The starting design is an antibody Fv that sits across the helices and neighboring loops of its target, the UPF0223 protein LMHCC_1569 from Listeria monocytogenes serotype 4a. Every structure and binding outcome described here is a computed prediction, not a measurement.

Target sequence: MEYSYPLNPDWTTEEMTIVVQFLEAIERAYEKGIDTQELKDKYRAFKHVVPAKGEEKRIGIDFEKASGYSAYKVMQLVKNATTSKIKMQP

Starting design: VH: QVQLVQSGAEVKKPGASVKVSCKGSGYFSKHLAIHWVRQAPGQRLEWIGEIPLSDGKTKYNQKFKGRVTLTVDISASTAYMELSSLRSEDTAVYYCARSFPDLFFRRRFTIWGQGTLVTVSS VL: DVVMTQSPLSLPVTPGEPASISCRSSQSLRVGKNLNALNWYLQKPGQSPQLLIYGAFIRKSGVPDRFSGSGSGTDFTLKISRVEAEDVGVYYCMQSLQTPYTFGQGTKVEIK

A model of the two together, with the target as the first chain:
Amino acid sequence: MEYSYPLNPDWTTEEMTIVVQFLEAIERAYEKGIDTQELKDKYRAFKHVVPAKGEEKRIGIDFEKASGYSAYKVMQLVKNATTSKIKMQP
Amino acid sequence: QVQLVQSGAEVKKPGASVKVSCKGSGYFSKHLAIHWVRQAPGQRLEWIGEIPLSDGKTKYNQKFKGRVTLTVDISASTAYMELSSLRSEDTAVYYCARSFPDLFFRRRFTIWGQGTLVTVSS
Amino acid sequence: DVVMTQSPLSLPVTPGEPASISCRSSQSLRVGKNLNALNWYLQKPGQSPQLLIYGAFIRKSGVPDRFSGSGSGTDFTLKISRVEAEDVGVYYCMQSLQTPYTFGQGTKVEIK
């Protein structure tokens, strides 16, 4: 059953929403694409909640194990983006 | 981009079986699960079961156990629901829906098929 | 099975006015400190359901911020701060805590 929690139990509902919405943005990048600026904005909000690089990495790895979606690879594409839309290849 | 396209409407007699297909396009990963949900005319949505694409270990609403079989063909990106021993009360629109892995994700129905009307009448 | 009860079942609204829908479960849907296994779906006329809110309060991407979810345990609320014509349809809450996953009766929102 179970499985659910790459989430920090100390996050407020607002902080949790920000983190989960960033992960949803990663899903969109793989599935149908996402506006580059929207993804940047979501990442910025996420970094405000998860400033520590180690925690960001752990969340990304746990999410990839569960979903197959790599937040790291998506953000690398954003770093090099020349287009208004980010769309990952499977 | 990700879509679930279901097979067309079916008319069946009581006692028959129906098999509804749900073909995925776009990203159809082993990390997902396909759920089946039905809606009889004027009634609420009713969950039938789920099949994870990773291991195929189905879960069924006990109400349908023994009459429903969920399967998936990964190579064809298609899930199937077969319901046997049909009754008039099985008349409903049958939906397939995709869930994500958990963080709530397996239980979020984020993409739905267009629905398949199954009519059971004598 | 976990019984989900919505109220009201019919909600005629004037465009631009707020709307509020209640959903109550027969047992707690809490999973963690701030997590509840409660989702909200909208089924517009002639369409498949679409996810609006998950985890009781998280808006799915693309859902306007006039929609908000709240509540915990057994009592949950969906609010629409200013109803628009495109918001008509039937709203369902769904619990995802345990199988069989179950839906509320639906709340039909329509323009009066």

Numbering runs sequentially along each chain, not by an antibody scheme. Heavy-chain R98 and R108 form salt bridges with target E31 and E27, while the CDR-H3 residues between them supply hydrophobic contacts. Heavy-chain Y27 and H31 cover the target's A66 to Y69 stretch. Light-chain CDR-L2 follows the target helix from T13 to R28, and light-chain N34 hydrogen-bonds to the backbone of target W11. Each mutant is built on the best design so far, the incumbent, and judged against it.

What does heavy-chain L103I/F104L do in CDR-H3? The mutant ranks higher and becomes the incumbent. Where L103 met only target P6, isoleucine also reaches Y5, F63 and A66. Position 104 leaves target L7 for V20, L23 and F63, and heavy-chain R107 gains a salt bridge with target E2. The reshaped pair seems to fit this hydrophobic surface better, though neither edit can be credited alone.

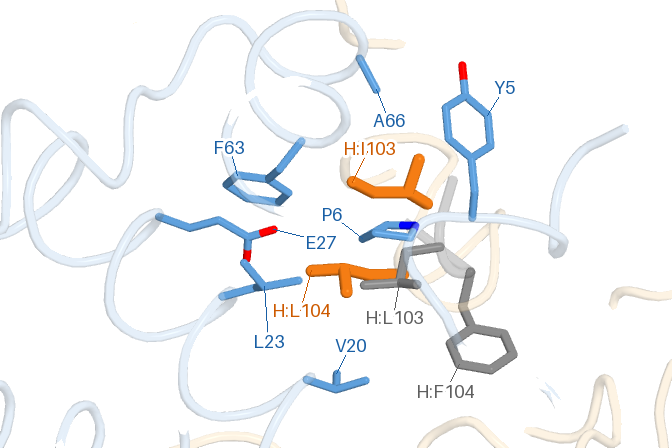
Heavy-chain L103I/F104L near target P6, V20, L23 and F63, with old side chains gray, new ones orange and target residues blue. The close-ups each come from a single predicted structure, whose polar contacts are dashed; the text counts only contacts that most of the models share.

How does heavy-chain Y27V/I103Y/R106N fare? Predicted binding is about the same, and the incumbent stays. In CDR-H1, valine gives up the contacts of Y27 with target Y69 and P90, while asparagine loses the salt bridge from R106 to target E2. In a shifted pose, Y103 lies against target Y3, P6, L23 and F63, perhaps offsetting those losses.

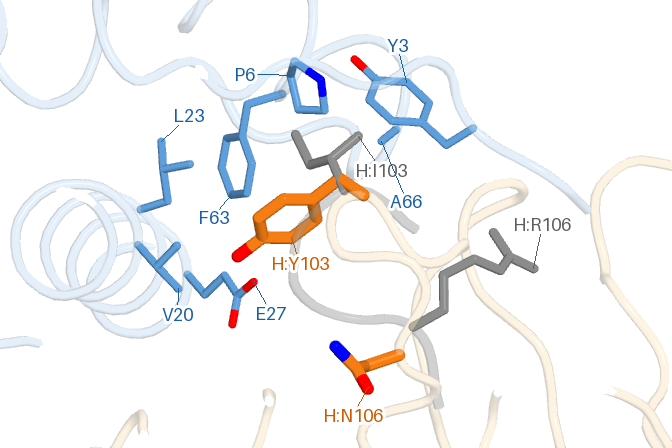
Heavy-chain I103Y/R106N with target Y3, P6, L23 and F63.

What about heavy-chain R106L alone? Predicted affinity falls. Arginine rested against target Y3 and paired with E2, whereas the uncharged leucine goes to target V20. The pose moves, and heavy-chain L104 loses target V20 and L23, suggesting that the new leucine displaces its neighbor as well as costing a salt bridge.

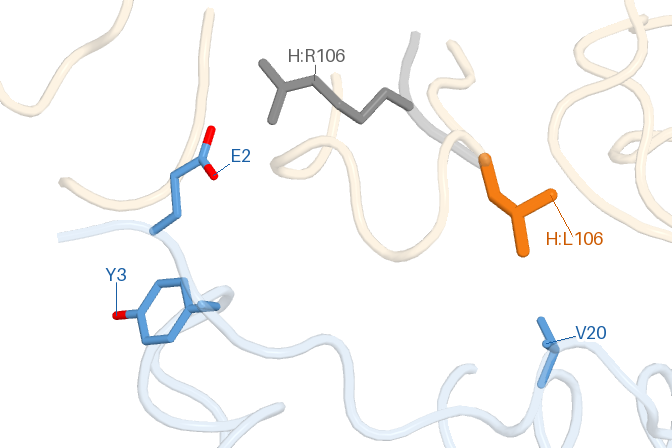
Heavy-chain R106L with target E2, Y3 and V20.

What happens when heavy-chain I103K joins light-chain K60A/S96A? The mutant ranks far lower. Before, I103 sat among hydrophobic target residues, K60 in CDR-L2 lay near target K32, and S96 in CDR-L3 grazed target Y3. Now the antibody cannot be placed reliably. A charge on that hydrophobic patch may be costly, but there are no trustworthy new contacts to confirm it.

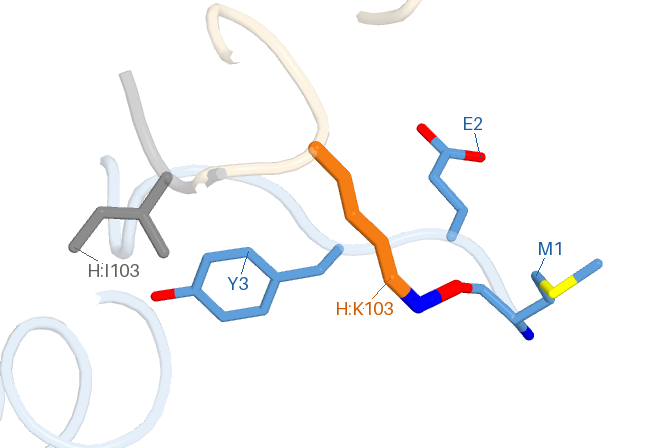
Heavy-chain I103K near target M1, E2 and Y3, with the old binder laid onto the new pose.

Where does heavy-chain R98N with light-chain I58V land? It is a far poorer predicted binder, with no dependable pose. Asparagine cannot reproduce the salt bridge from R98 to target E31, and valine offers less surface than the isoleucine that touched target T17 and V20. Either loss could be responsible.

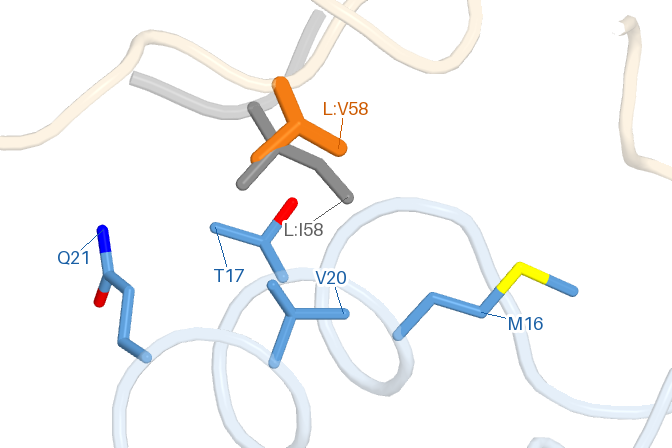
Light-chain I58V with target M16, T17, V20 and Q21.

What follows from heavy-chain I103M/R106G? Computed binding goes down. Methionine leaves target P6, F63 and A66 to lie along Y3 to Y5, making a backbone hydrogen bond with Y3. Glycine keeps neither of the arginine's contacts, and as the pose shifts, heavy-chain L104 again loses target V20 and L23. The new contacts apparently do not repay the old.

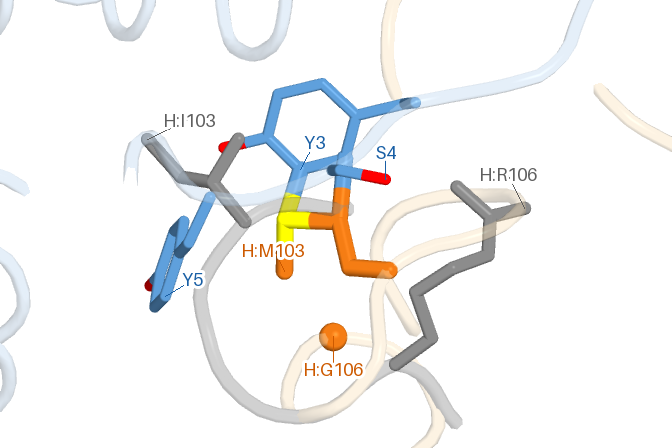
Heavy-chain I103M/R106G near target Y3, S4 and Y5, with the old binder laid onto the new pose.

How does light-chain K60Y compare? It probably ranks lower. Tyrosine removes a positive charge near target K32 and rests against target E24, which looks favorable locally. But the antibody shifts, parting heavy-chain Y27 from target Y69 and P90, and heavy-chain I103 from target F63. Those distant losses may outweigh the relief.

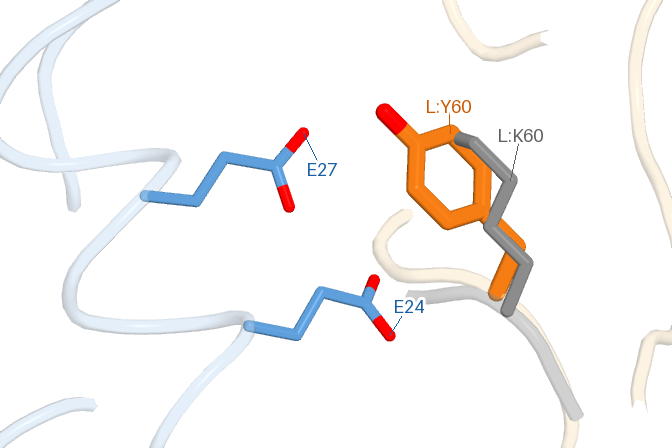
Light-chain K60Y with target E24 and E27.

What is the effect of heavy-chain D102K/R106L? The mutant is predicted to bind worse. Aspartate only brushed target E2, and lysine now contacts target Y3, but leucine again trades the E2 salt bridge for target V20. The pose changes, and heavy-chain H31 and I103 both lose target A66. The lysine does not rescue R106L.

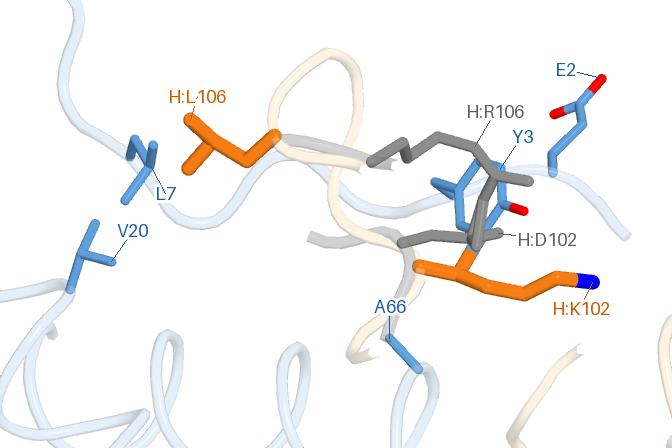
Heavy-chain D102K/R106L with target E2, Y3, V20 and A66.

What comes of heavy-chain L104Y/R106Y with light-chain S61Q? Predicted affinity falls steeply, and the binding geometry becomes uncertain. L104 had nestled against target V20, L23 and F63, R106 had paired with target E2, and S61 had hydrogen-bonded to target E24 through both backbone and side chain. Extra bulk at 104 or 61 may fit poorly, but the effects cannot be separated.

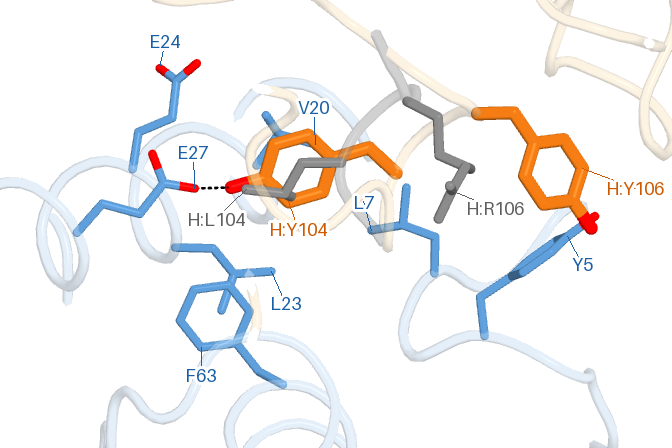
Heavy-chain L104Y/R106Y with target V20, L23, E24 and F63.

And heavy-chain P101S/R106L? This mutant ranks far lower and yields no credible pose. Proline had touched target A66 and S67, and arginine target E2 and Y3. The drop exceeds that of R106L alone, so a more flexible residue at 101 may compound the disturbance in this version of the loop.

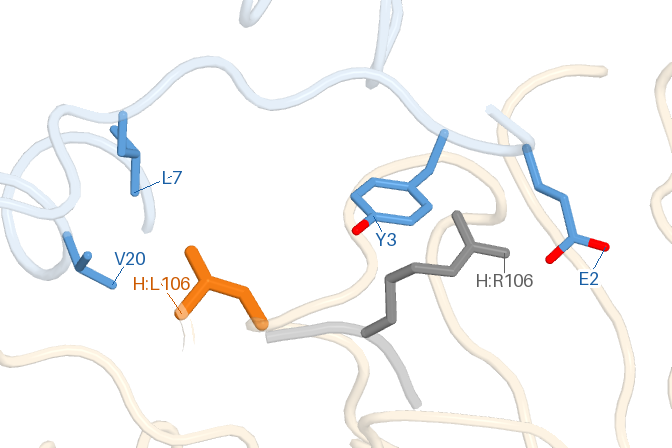
Heavy-chain R106L with target E2, Y3, L7 and V20.

How does heavy-chain P101Y combine with light-chain N34T? Computed binding goes down sharply, leaving the placement unresolved. Tyrosine may be too large for the spot proline held beside target A66 and S67. In CDR-L1, threonine may miss the hydrogen bond that asparagine made to the backbone of target W11.

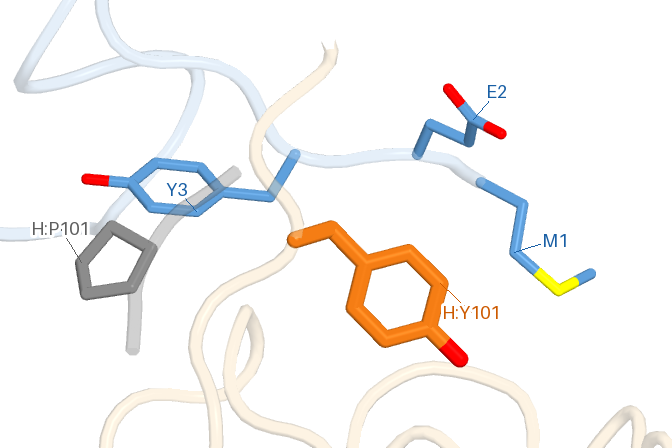
Heavy-chain P101Y near target M1, E2 and Y3, with the old binder laid onto the new pose.

What does light-chain R30Q/G32M/S96A bring? Predicted affinity rises, and all three edits enter the incumbent. In CDR-L1, methionine reaches target P9, where glycine had no lasting contact. Position 30 has no stable partner before or after, and position 96 loses only a faint touch on target Y3. The added hydrophobic contact is a plausible cause, though it is not tested alone.

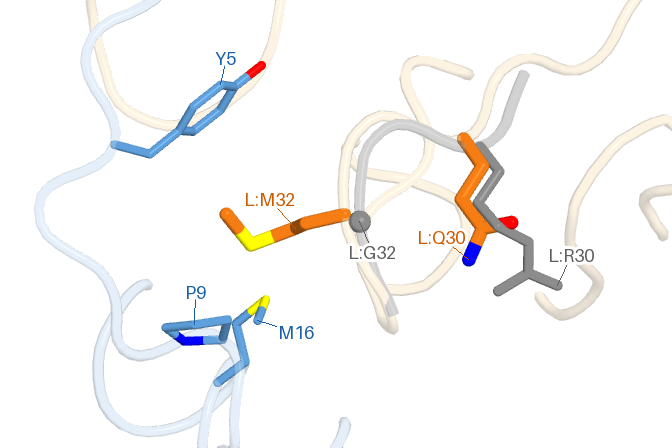
Light-chain R30Q/G32M with target Y5, P9 and M16.

What happens with heavy-chain R106F and light-chain K60F? The mutant is a better predicted binder, and both edits are kept. By now R106 touches only target Y3, so phenylalanine can move to target V20 with no salt bridge to sacrifice. F60 removes the like charge near target K32 and lies against target E24. Leucine and tyrosine made similar contacts at these positions earlier but shifted the pose. Here it holds, which may explain the difference.

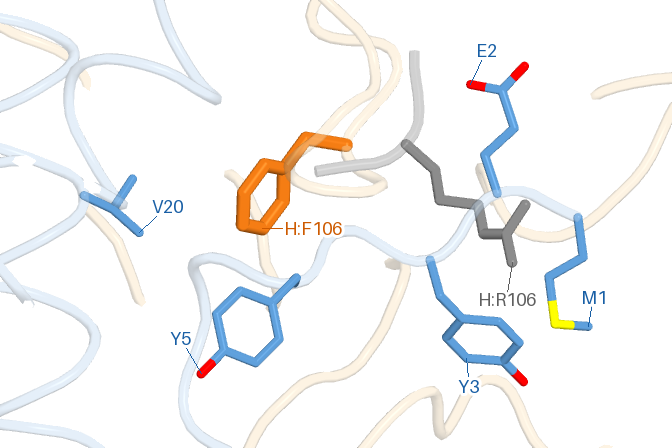
Heavy-chain R106F with target E2, Y3, Y5 and V20.

Where does heavy-chain P101S with light-chain A37G rank? About level, so the incumbent stands. Proline now only skims target A66, serine finds no lasting partner, and position 37 has none either way. In a shifted pose, heavy-chain Y27 and H31 gain hydrogen bonds to the target backbone, while heavy-chain F100 loses target E27 and I103 loses target A66. These changes may cancel.

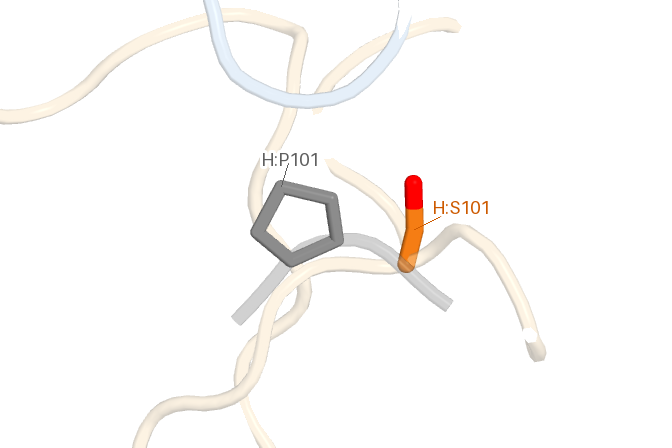
Heavy-chain P101S, with the old binder laid onto the new pose and no target residue close enough to draw.

What about heavy-chain P101A/I103E/F105Y? Computed binding is essentially unchanged, and the edits are not kept. Alanine drops the proline's glancing contact, glutamate leaves target F63 and A66 to sit near the like-charged target E27, and tyrosine only grazes target S4 where phenylalanine covered E2 to S4. The pose shifts, and new hydrogen bonds from heavy-chain H31 and D102 to the target backbone may compensate.

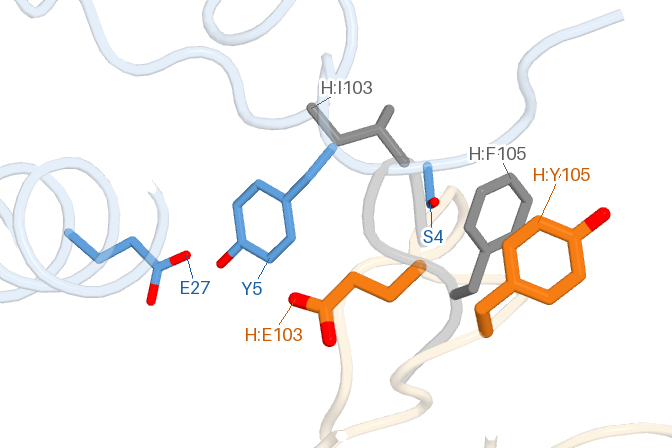
Heavy-chain I103E/F105Y near target S4, Y5 and E27, with the old binder laid onto the new pose.

How does heavy-chain P101A do by itself? It ranks slightly higher and becomes the incumbent. The faint contact with target A66 disappears, as does that residue's contact with heavy-chain I103. Heavy-chain D102 is no longer close to target E2, so reduced repulsion may help, but no contact of the alanine itself explains the gain.

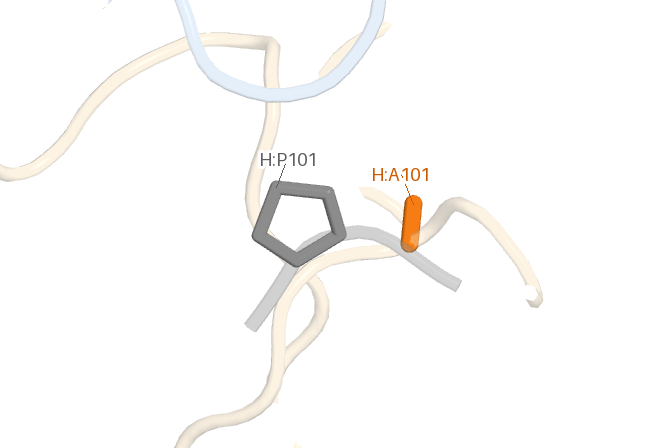
Heavy-chain P101A, with the old binder laid onto the new pose and no target residue near enough to show.

What results from heavy-chain H31E with light-chain L35W? The mutant is predicted to bind worse. Glutamate stays beside target A66 and S67 but loses the histidine's contact with G68 and its hydrogen bond to the S67 backbone. Tryptophan reaches target M16, where leucine had just brushed L7, while light-chain M32 loses target L7 and heavy-chain F106 loses target V20. Either the missing bond or the added bulk could be at fault.

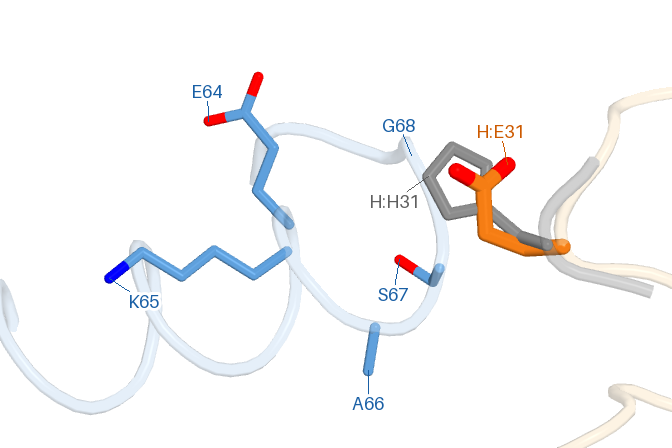
Heavy-chain H31E with target A66, S67 and G68.

How does heavy-chain D102K with light-chain A96S compare? Predicted affinity holds about steady, and the incumbent remains. Aspartate had rested against target A66, whereas lysine contacts target Y3 and forms a backbone hydrogen bond with it. Position 96 has no stable contact in either form. Heavy-chain F106 loses target V20 and light-chain V31 loses target Y3, so the exchange appears even.

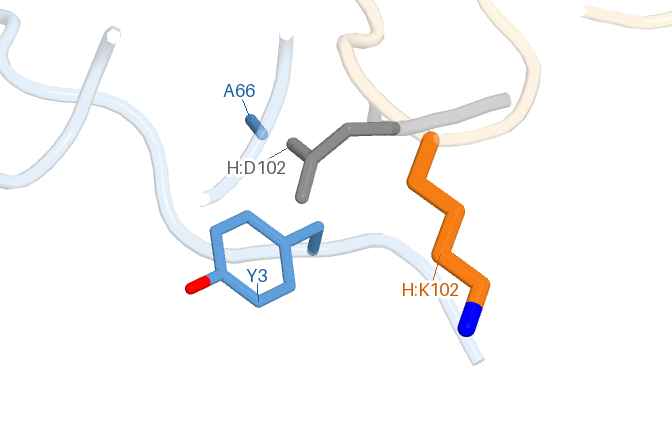
Heavy-chain D102K with target Y3 and A66.

The best design overall carries heavy-chain P101A/L103I/F104L/R106F and light-chain R30Q/G32M/K60F/S96A. It ranks far higher than the start, and its interface is predicted with confidence.

Final design: VH: QVQLVQSGAEVKKPGASVKVSCKGSGYFSKHLAIHWVRQAPGQRLEWIGEIPLSDGKTKYNQKFKGRVTLTVDISASTAYMELSSLRSEDTAVYYCARSFADILFFRRFTIWGQGTLVTVSS VL: DVVMTQSPLSLPVTPGEPASISCRSSQSLQVMKNLNALNWYLQKPGQSPQLLIYGAFIRFSGVPDRFSGSGSGTDFTLKISRVEAEDVGVYYCMQALQTPYTFGQGTKVEIK

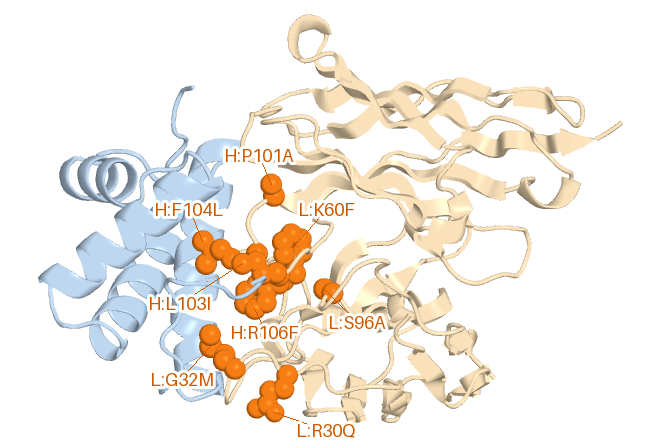
The whole final complex, with the target pale blue, the binder pale orange and side chains that differ from the start as orange spheres.

Against this target, the predictions favor a binder that combines polar anchors with hydrophobic cover. The anchors are arginines at heavy-chain 98 and 108 for target E31 and E27, hydroxyl groups at light-chain Y54 and S61 for target E24, and heavy-chain H31 and light-chain N34 for the target backbone at S67 and W11. Mutants replacing heavy-chain R98 or H31, or light-chain N34 or S61, all rank lower, though each carries other edits too.

For the cover, the predictions favor aromatic rings at heavy-chain 27 and 100 beside target Y69, methionine at light-chain 32 for target L7 and P9, isoleucine at light-chain 58 for target T17 and V20, and phenylalanine at light-chain 60. In heavy-chain CDR-H3 they favor a small alanine at 101, aliphatic residues at 103 and 104, and phenylalanines at 105 and 106. This loop rearranges readily: in the final model F105 covers target F63, A66 and S67, F106 covers target V20, and I103 has moved to target E2 and Y3.

The changes to avoid are those that strip an anchor or gain one local contact while pulling the loops off others. Tyrosine at heavy-chain 101 or 104, lysine at 103 and leucine at 106 appear only in poorer predicted binders, although only the leucine is tested alone.